Edits to a nanobody against a helix-turn-helix protein

The target was a helix-turn-helix domain-containing protein from Actinomycetes: MITSSLTHEELLRLPAIVDLSTAARALGVGRTKAYELAKQDLFPCSVLRIGTSYRVRTADLLRLVGIERHGADQEDPSDRTGG

The starting nanobody, numbered sequentially along its chain, was: QVQLVESGGGLVQPGGSLRLSCAASGSIASYGIIGWYRQAPGKQRELVAHISRRGRTGYADSVKGRFTISRDNAKNTVYLQMNSLKPEDTAVYYCNEVIALFDGDFIVFRPLNGSWGQGTQVTVSS

Predicted complex (target, then binder):
Amino acid sequence: MITSSLTHEELLRLPAIVDLSTAARALGVGRTKAYELAKQDLFPCSVLRIGTSYRVRTADLLRLVGIERHGADQEDPSDRTGG
Amino acid sequence: QVQLVESGGGLVQPGGSLRLSCAASGSIASYGIIGWYRQAPGKQRELVAHISRRGRTGYADSVKGRFTISRDNAKNTVYLQMNSLKPEDTAVYYCNEVIALFDGDFIVFRPLNGSWGQGTQVTVSS
């Protein structure tokens, strides 16, 4: 269940590349938890690391929150699965 | 948009091995985590293995030590090598993109979308 902290319009106005803090807001994940996922290579999409900075493509964020630019809408992501 | 197609299932004897393939139609390299699930008759679908973009893996306790997940980004394919197969491994196997989330202090893995492929049947029987 991905609930963004940003509105649909705010998501569409993001730069092409954003930092991890902004990506966390886009995915509705706490900042500390987002960095922990990135460190474990468990962030939901590609993360480019440049020195001490993490960078994320906005297109990947839009795909994850279900904002389609070219195709028909998909249904929401599915059920909980125990880990 | 990525479509995942499962293959490699079949009938094997207990103790045998199979290798499943999860082929992507498009670039899978930009996505984070791919998981293999299975669903036995009358049971709920369960995650058995997952692999991150850089190769970090995780396994369900029931398959640890017997199954190995691997990823070949050049071929846009994720594999599940299943060794020492048991009758309880009998199921339809599916692959899907998964997302890692915190549930309290624990990391849980959920399918990114609710669409599933046809899967590939694995039957372990003497």
């Amino acid at each position: 269940m991905i609930t963004s902290s940003l509105t649909h319009e705010e998501l569409l106005r993001l730069p092409a590349i954003v930092d991890l803090s902004t990506a966390a807001r886009a995915l509705g994940v706490g900042r500390t938890k987002a960095y922990e996922l990135a460190k474990q290579d468990l962030f939901p999409c590609s993360v480019l690391r440049i020195g001490t900075s993490y960078r994320v493509r906005t297109a990947d964020l839009l795909r994850l929150v279900g904002i389609e630019r070219h195709g028909a809408d998909q249904e929401d992501p599915s059920d909980r699965t125990g880990g | 948009q990525v479509q995942l197609v499962e293959s490699g299932g079949g009938l094997v004897q207990p103790g045998g091995s199979l290798r499943l393939s999860c082929a992507a139609s498009g670039s899978i390299a930009s996505y984070g985590i791919i998981g293999w699930y299975r669903q036995a008759p009358g049971k709920q679908r369960e995650l058995v293995a997952h692999i991150s973009r850089r190769g970090r893996t995780g396994y369900a306790d029931s398959v640890k030590g017997r199954f190995t997940i691997s990823r070949d980004n050049a071929k846009n394919t994720v594999y599940l090598q299943m060794n020492s197969l048991k009758p309880e491994d009998t199921a339809v196997y599916y692959c899907n993109e998964v997302i890692a989330l915190f549930d309290g202090d624990f990391i849980v893995f959920r399918p990114l979308n609710g669409s599933w492929g046809q899967g590939t049947q694995v039957t372990v029987s003497s």

All structures and binding effects described here were computed rather than measured.

The first variant, with binder edits S52K, I99Y and L101I, was expected to bind more weakly than the starting design, which remained the baseline. In CDR2, S52 had hydrogen-bonded to target D41, while in CDR3, I99 lay against target I2 and P44 and L101 grazed target M1. The variant could not be placed reliably, and no single edit could be blamed.

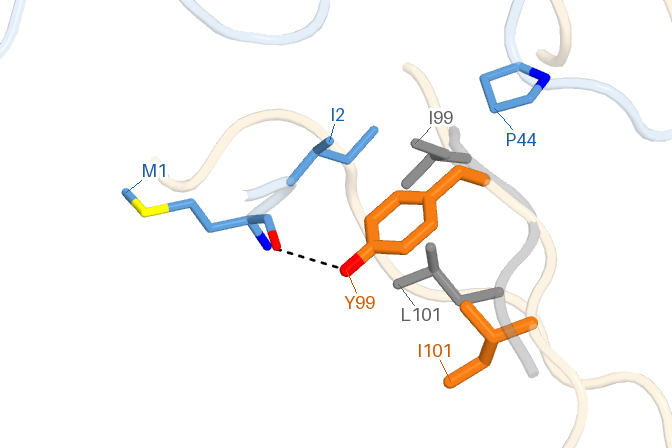
I99Y and L101I near target M1, I2 and P44, with old side chains gray, new ones orange and target residues blue. The close-ups each come from a single predicted structure, whose polar contacts are dashed; only those that persist from model to model count as bonds in the text.

With F109R in CDR3, the modelled complex seemed more loosely bound. F109 had rested on target L42. The new pose was uncertain, but a charged arginine was probably a poor partner for that nonpolar side chain.

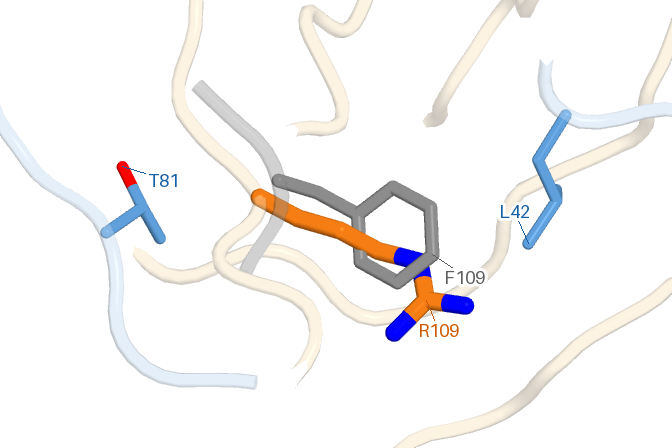
F109R laid onto the earlier pose, with target L42 and T81.

Binding was computed to be essentially unaltered by the CDR3 edits F109Y, P111S and G114D, which were not kept. Y109 retained only light contact with target L42, S111 brushed target M1, and position 114 had no stable partner before or after.

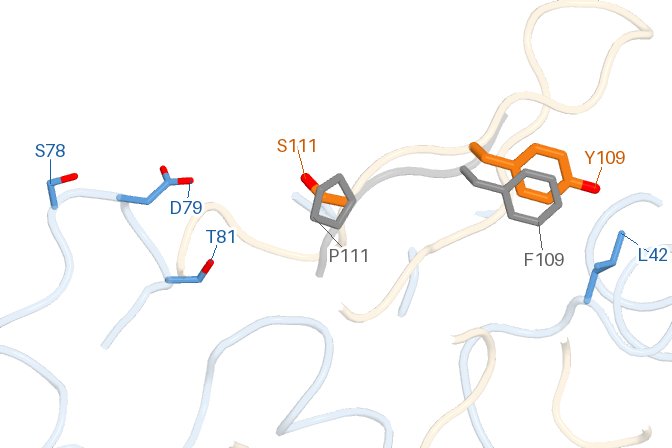
F109Y and P111S, with target L42, S78, D79 and T81.

Y31W and I33P in CDR1 were made together with S52T, and predicted binding improved. Each position kept its target partner: W31 lay against R63, P33 against L42, and T52 hydrogen-bonded to D41. Elsewhere, binder S30 gained a hydrogen bond to target D60, and binder A100 and L112 settled against target L42 and I2, respectively, while binder R56 left L42. This variant alone could not apportion the credit, and all three edits entered the baseline.

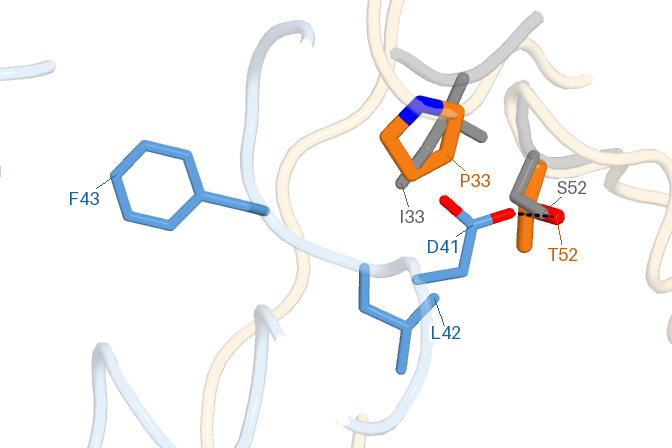
S52T and I33P, with target D41, L42 and F43.

The S30N variant, edited in CDR1, was expected to bind more tightly than this baseline. The pose shifted, preserving the backbone hydrogen bond from position 30 to target S46. Whereas serine had bonded to target D60, asparagine bonded to target R57 and lay against S46, suggesting that the longer amide fitted this polar patch better. The edit was kept.

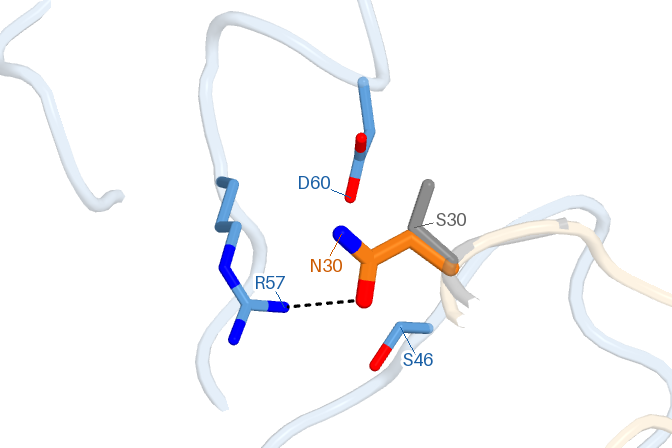
S30N with target S46, R57 and D60, the old binder laid onto the new pose.

With R53N in CDR2, the predicted complex seemed more tightly bound. Both residues contacted target S46, but binder N30 now also pressed against target D60. A compact, neutral side chain may have been easier to accommodate than arginine. R53N was carried forward.

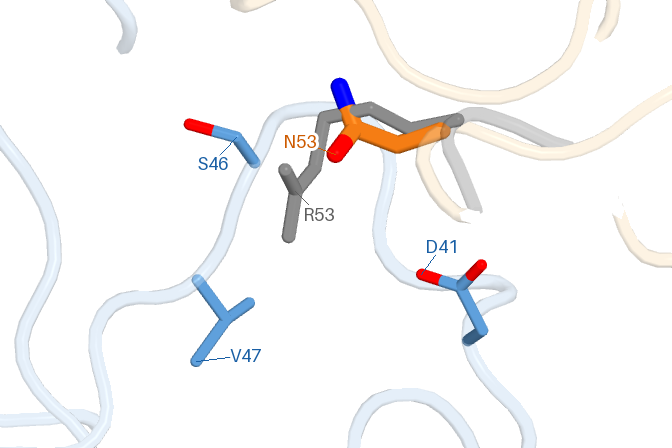
R53N, with target D41, S46 and V47.

Much weaker binding was computed for A100G in CDR3. Alanine had sat against target L42, whereas glycine only skimmed target L37 and L42. Removing the methyl group probably cost a nonpolar contact and may also have made the loop more flexible.

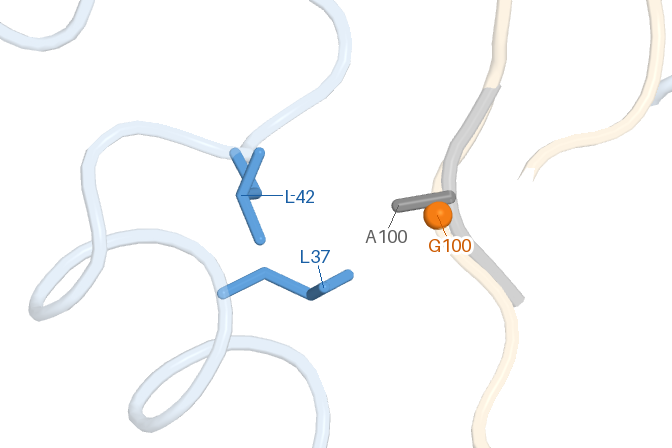
A100G, with target L37 and L42.

S115T was made in CDR3, with no appreciable change in predicted binding. Neither residue engaged the target consistently, and the baseline kept serine.

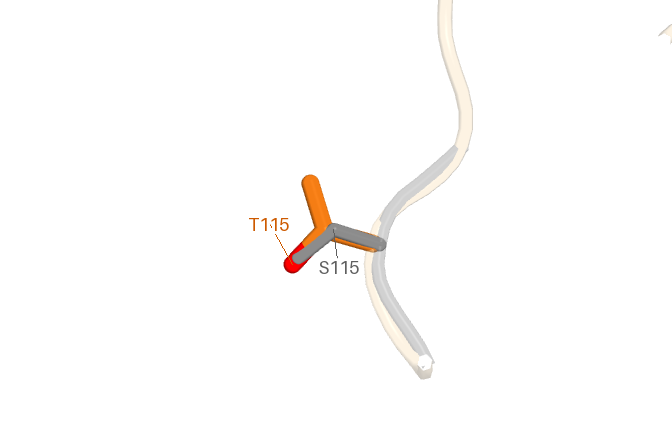
S115T, the old binder laid onto the new pose, with no target residue close enough to draw.

A variant combining N30S, W31L and T52S was expected to bind more weakly than the baseline. In a shifted pose, S30 kept the backbone bond to target S46 but lost the packing against target S46 and D60. L31 only grazed target R63 and nearby residues, and binder L112 left target I2. S52 still bonded to target D41, so the smaller CDR1 side chains were the likelier cause.

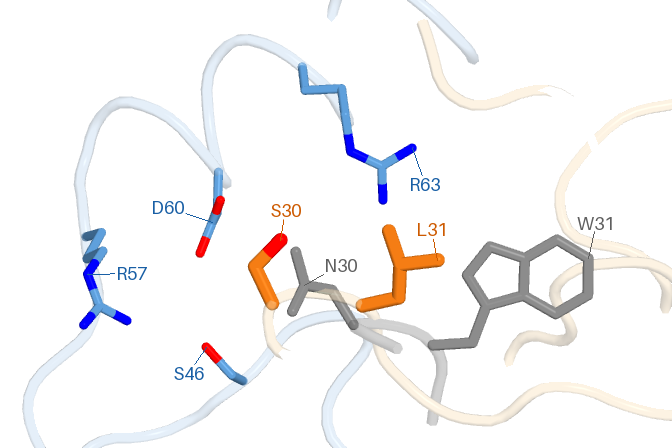
N30S and W31L, with target S46, R57, D60 and R63.

With N30I, the modelled complex seemed far more loosely bound, and no dependable pose emerged. Asparagine had fitted against target S46 and D60, polar surroundings that presumably did not suit a branched hydrocarbon side chain.

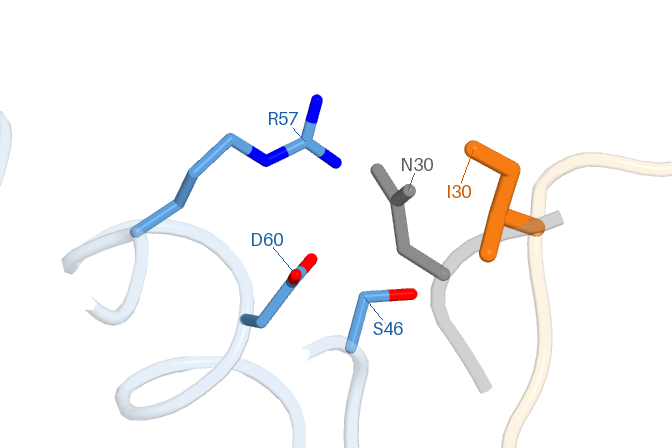
N30I, with target S46, R57 and D60.

For T52S alone, computed binding was about the same, and threonine was retained. The pose shifted and binder N30 met target R57, but either residue at 52 hydrogen-bonded to target D41. The hydroxyl thus appeared to matter more than the methyl group.

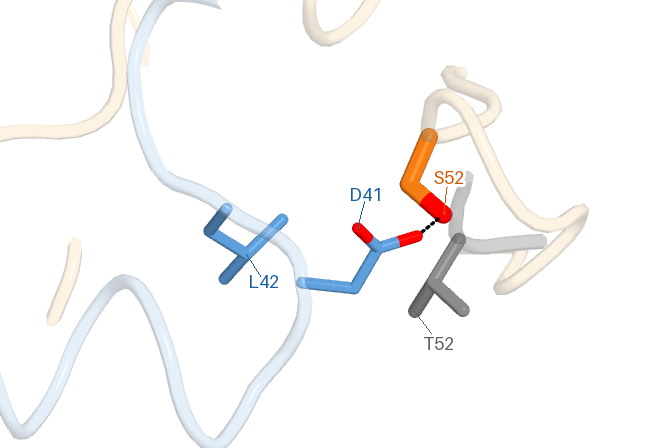
T52S, with target D41 and L42.

The CDR1 edit A29K left predicted binding essentially unchanged and was not adopted. Alanine had only brushed target S46 and lysine found no lasting partner, although a shift in pose brought binder N30 against target R57.

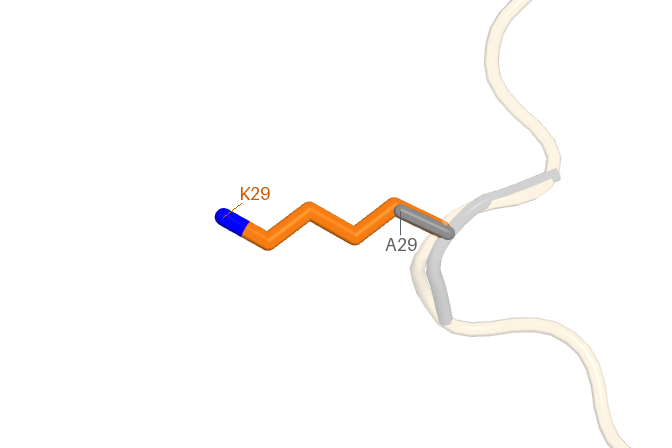
A29K, with no target residue close enough to draw.

The R54G variant, edited in CDR2, was expected to bind about as tightly as the baseline. Glycine lost the packing against target D41 but preserved the backbone hydrogen bond to it, suggesting that the arginine side chain added little. The baseline stayed as it was.

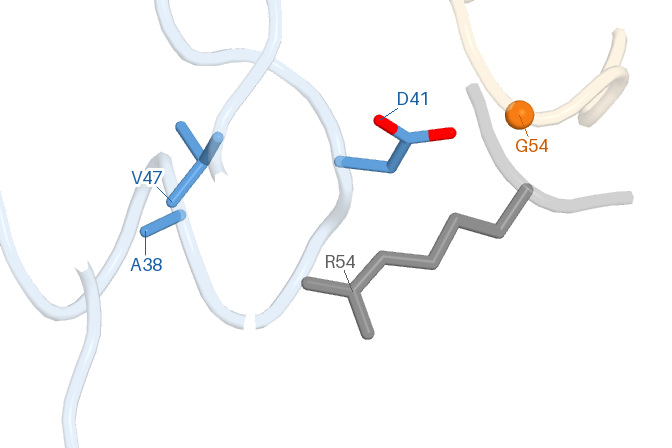
R54G, with target A38, D41 and V47.

With R54V, the predicted complex seemed more loosely bound. Valine touched target D41, but the pose moved, and the hydrogen bonds to D41 from binder T52 and the backbone at 54 disappeared. A new salt bridge from binder R56 to D41 apparently did not compensate. Because glycine was tolerated, valine's branching near the backbone was a more plausible cause than the lost charge.

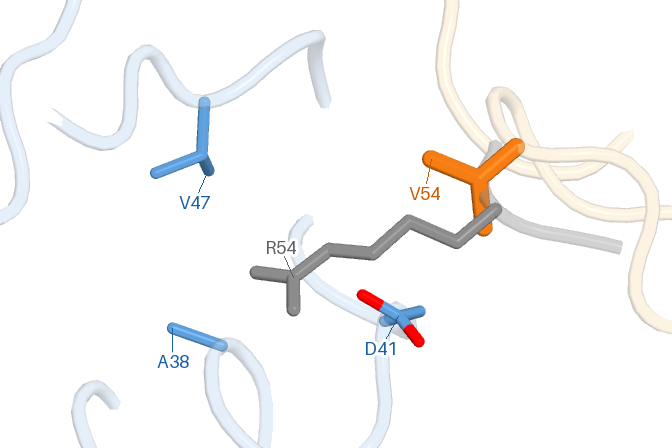
R54V, with target A38, D41 and V47.

Far weaker binding was computed for G32L in CDR1, and the variant could not be positioned with confidence. G32 had formed a backbone-to-backbone hydrogen bond with target P44, a close approach that probably left no room for leucine.

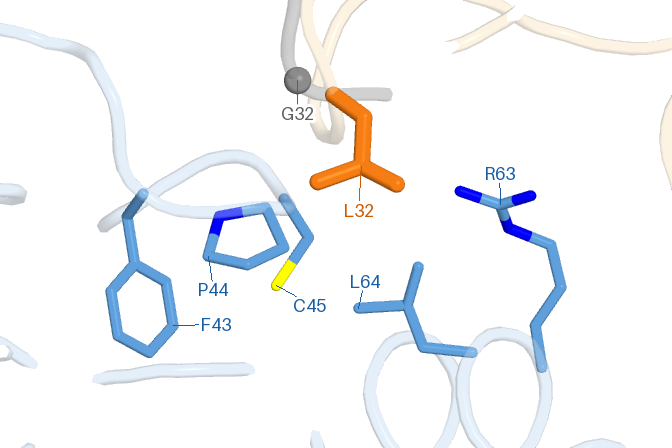
G32L laid onto the earlier pose, with target F43, P44, C45, R63 and L64.

The reversion W31Y was made on its own, and predicted binding declined. Both rings lay against target R63, so the contacts did not explain the difference. The larger indole may have offered the arginine a better stacking surface.

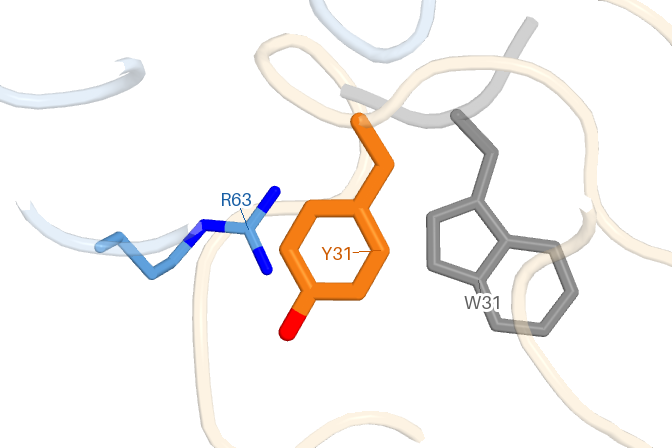
W31Y, with target R63.

The variant carrying N30K, R54N and F109Y was expected to bind far more weakly. These positions had contacted target S46 and D60, D41, and L42, respectively, and their new arrangement was unresolved. Lysine near target R57 may have been repelled, but its effect was not isolated.

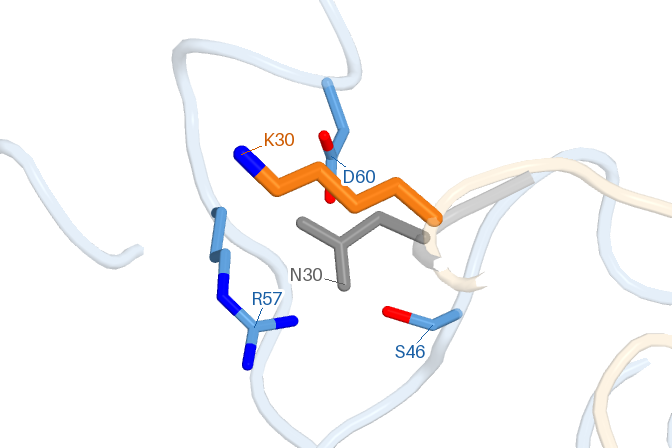
N30K laid onto the earlier pose, with target S46, R57 and D60.

With N30D, R56F and F102Y, the modelled complex seemed much more loosely bound and had no reliable pose. N30 had lain against target S46 and D60, R56 in CDR2 had been marginal, and F102 in CDR3 had rested on target K33, E36 and L37. A negative charge near target D60 or a hydroxyl near target L37 could have been costly, but the edits could not be separated.

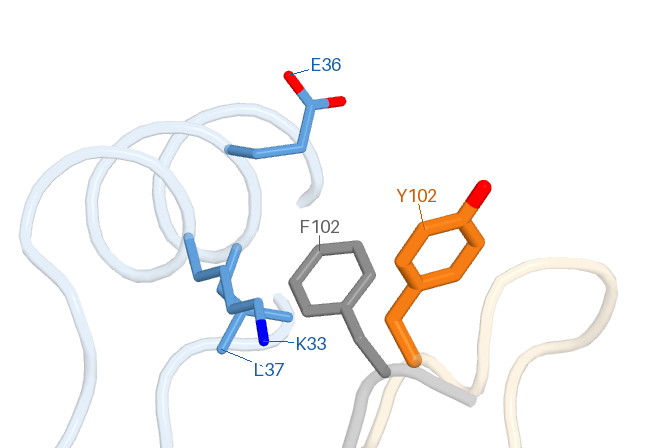
F102Y laid onto the earlier pose, with target K33, E36 and L37.

N53Y was introduced, and the predicted outcome was a decline in binding. Tyrosine contacted target S46 as asparagine had, leaving the cause unclear. Since arginine had also fared worse than asparagine, the site may have preferred a small side chain.

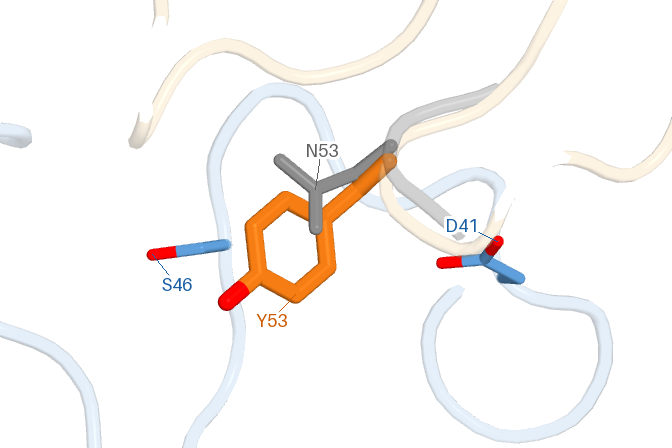
N53Y, with target D41 and S46.

The best design carried S30N, Y31W, I33P, S52T and R53N, had a confidently modelled interface, and was predicted to bind far better than the start: QVQLVESGGGLVQPGGSLRLSCAASGSIANWGPIGWYRQAPGKQRELVAHITNRGRTGYADSVKGRFTISRDNAKNTVYLQMNSLKPEDTAVYYCNEVIALFDGDFIVFRPLNGSWGQGTQVTVSS

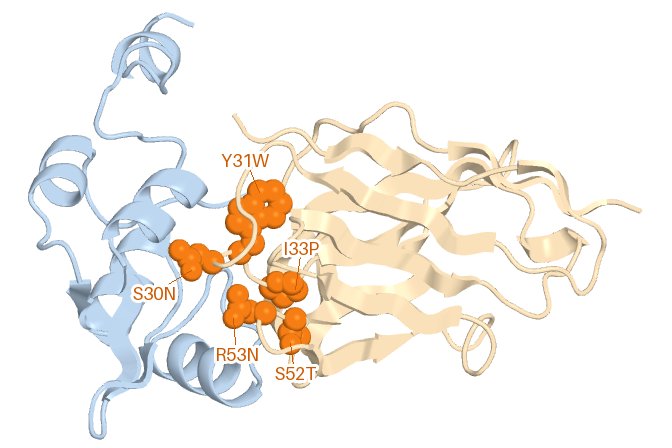
The final complex, with the target pale blue, the binder pale orange and side chains that differ from the start as orange spheres.

Overall, the predictions favored a binder that held the target's D41 to S46 loop through backbone hydrogen bonds from binder positions 30, 32 and 54. They favored asparagine at 30, tryptophan at 31 against target R63, glycine at 32, a small hydroxyl side chain at 52 for target D41, and a compact residue such as asparagine at 53. Target L42 was covered by the nonpolar binder residues P33, A100, I107 and F109. Binder E97 formed a salt bridge with target R63, and binder I99, F102 and L112 added nonpolar contacts, although none of these four was tested alone.

Binder positions 29 and 115 tolerated the edits tried, and 54 accepted glycine. The predictions disfavored serine or isoleucine at 30, bulk at 32 or 53, a smaller ring at 31, valine at 54, loss of the methyl group at 100, and arginine in place of the aromatic ring at 109.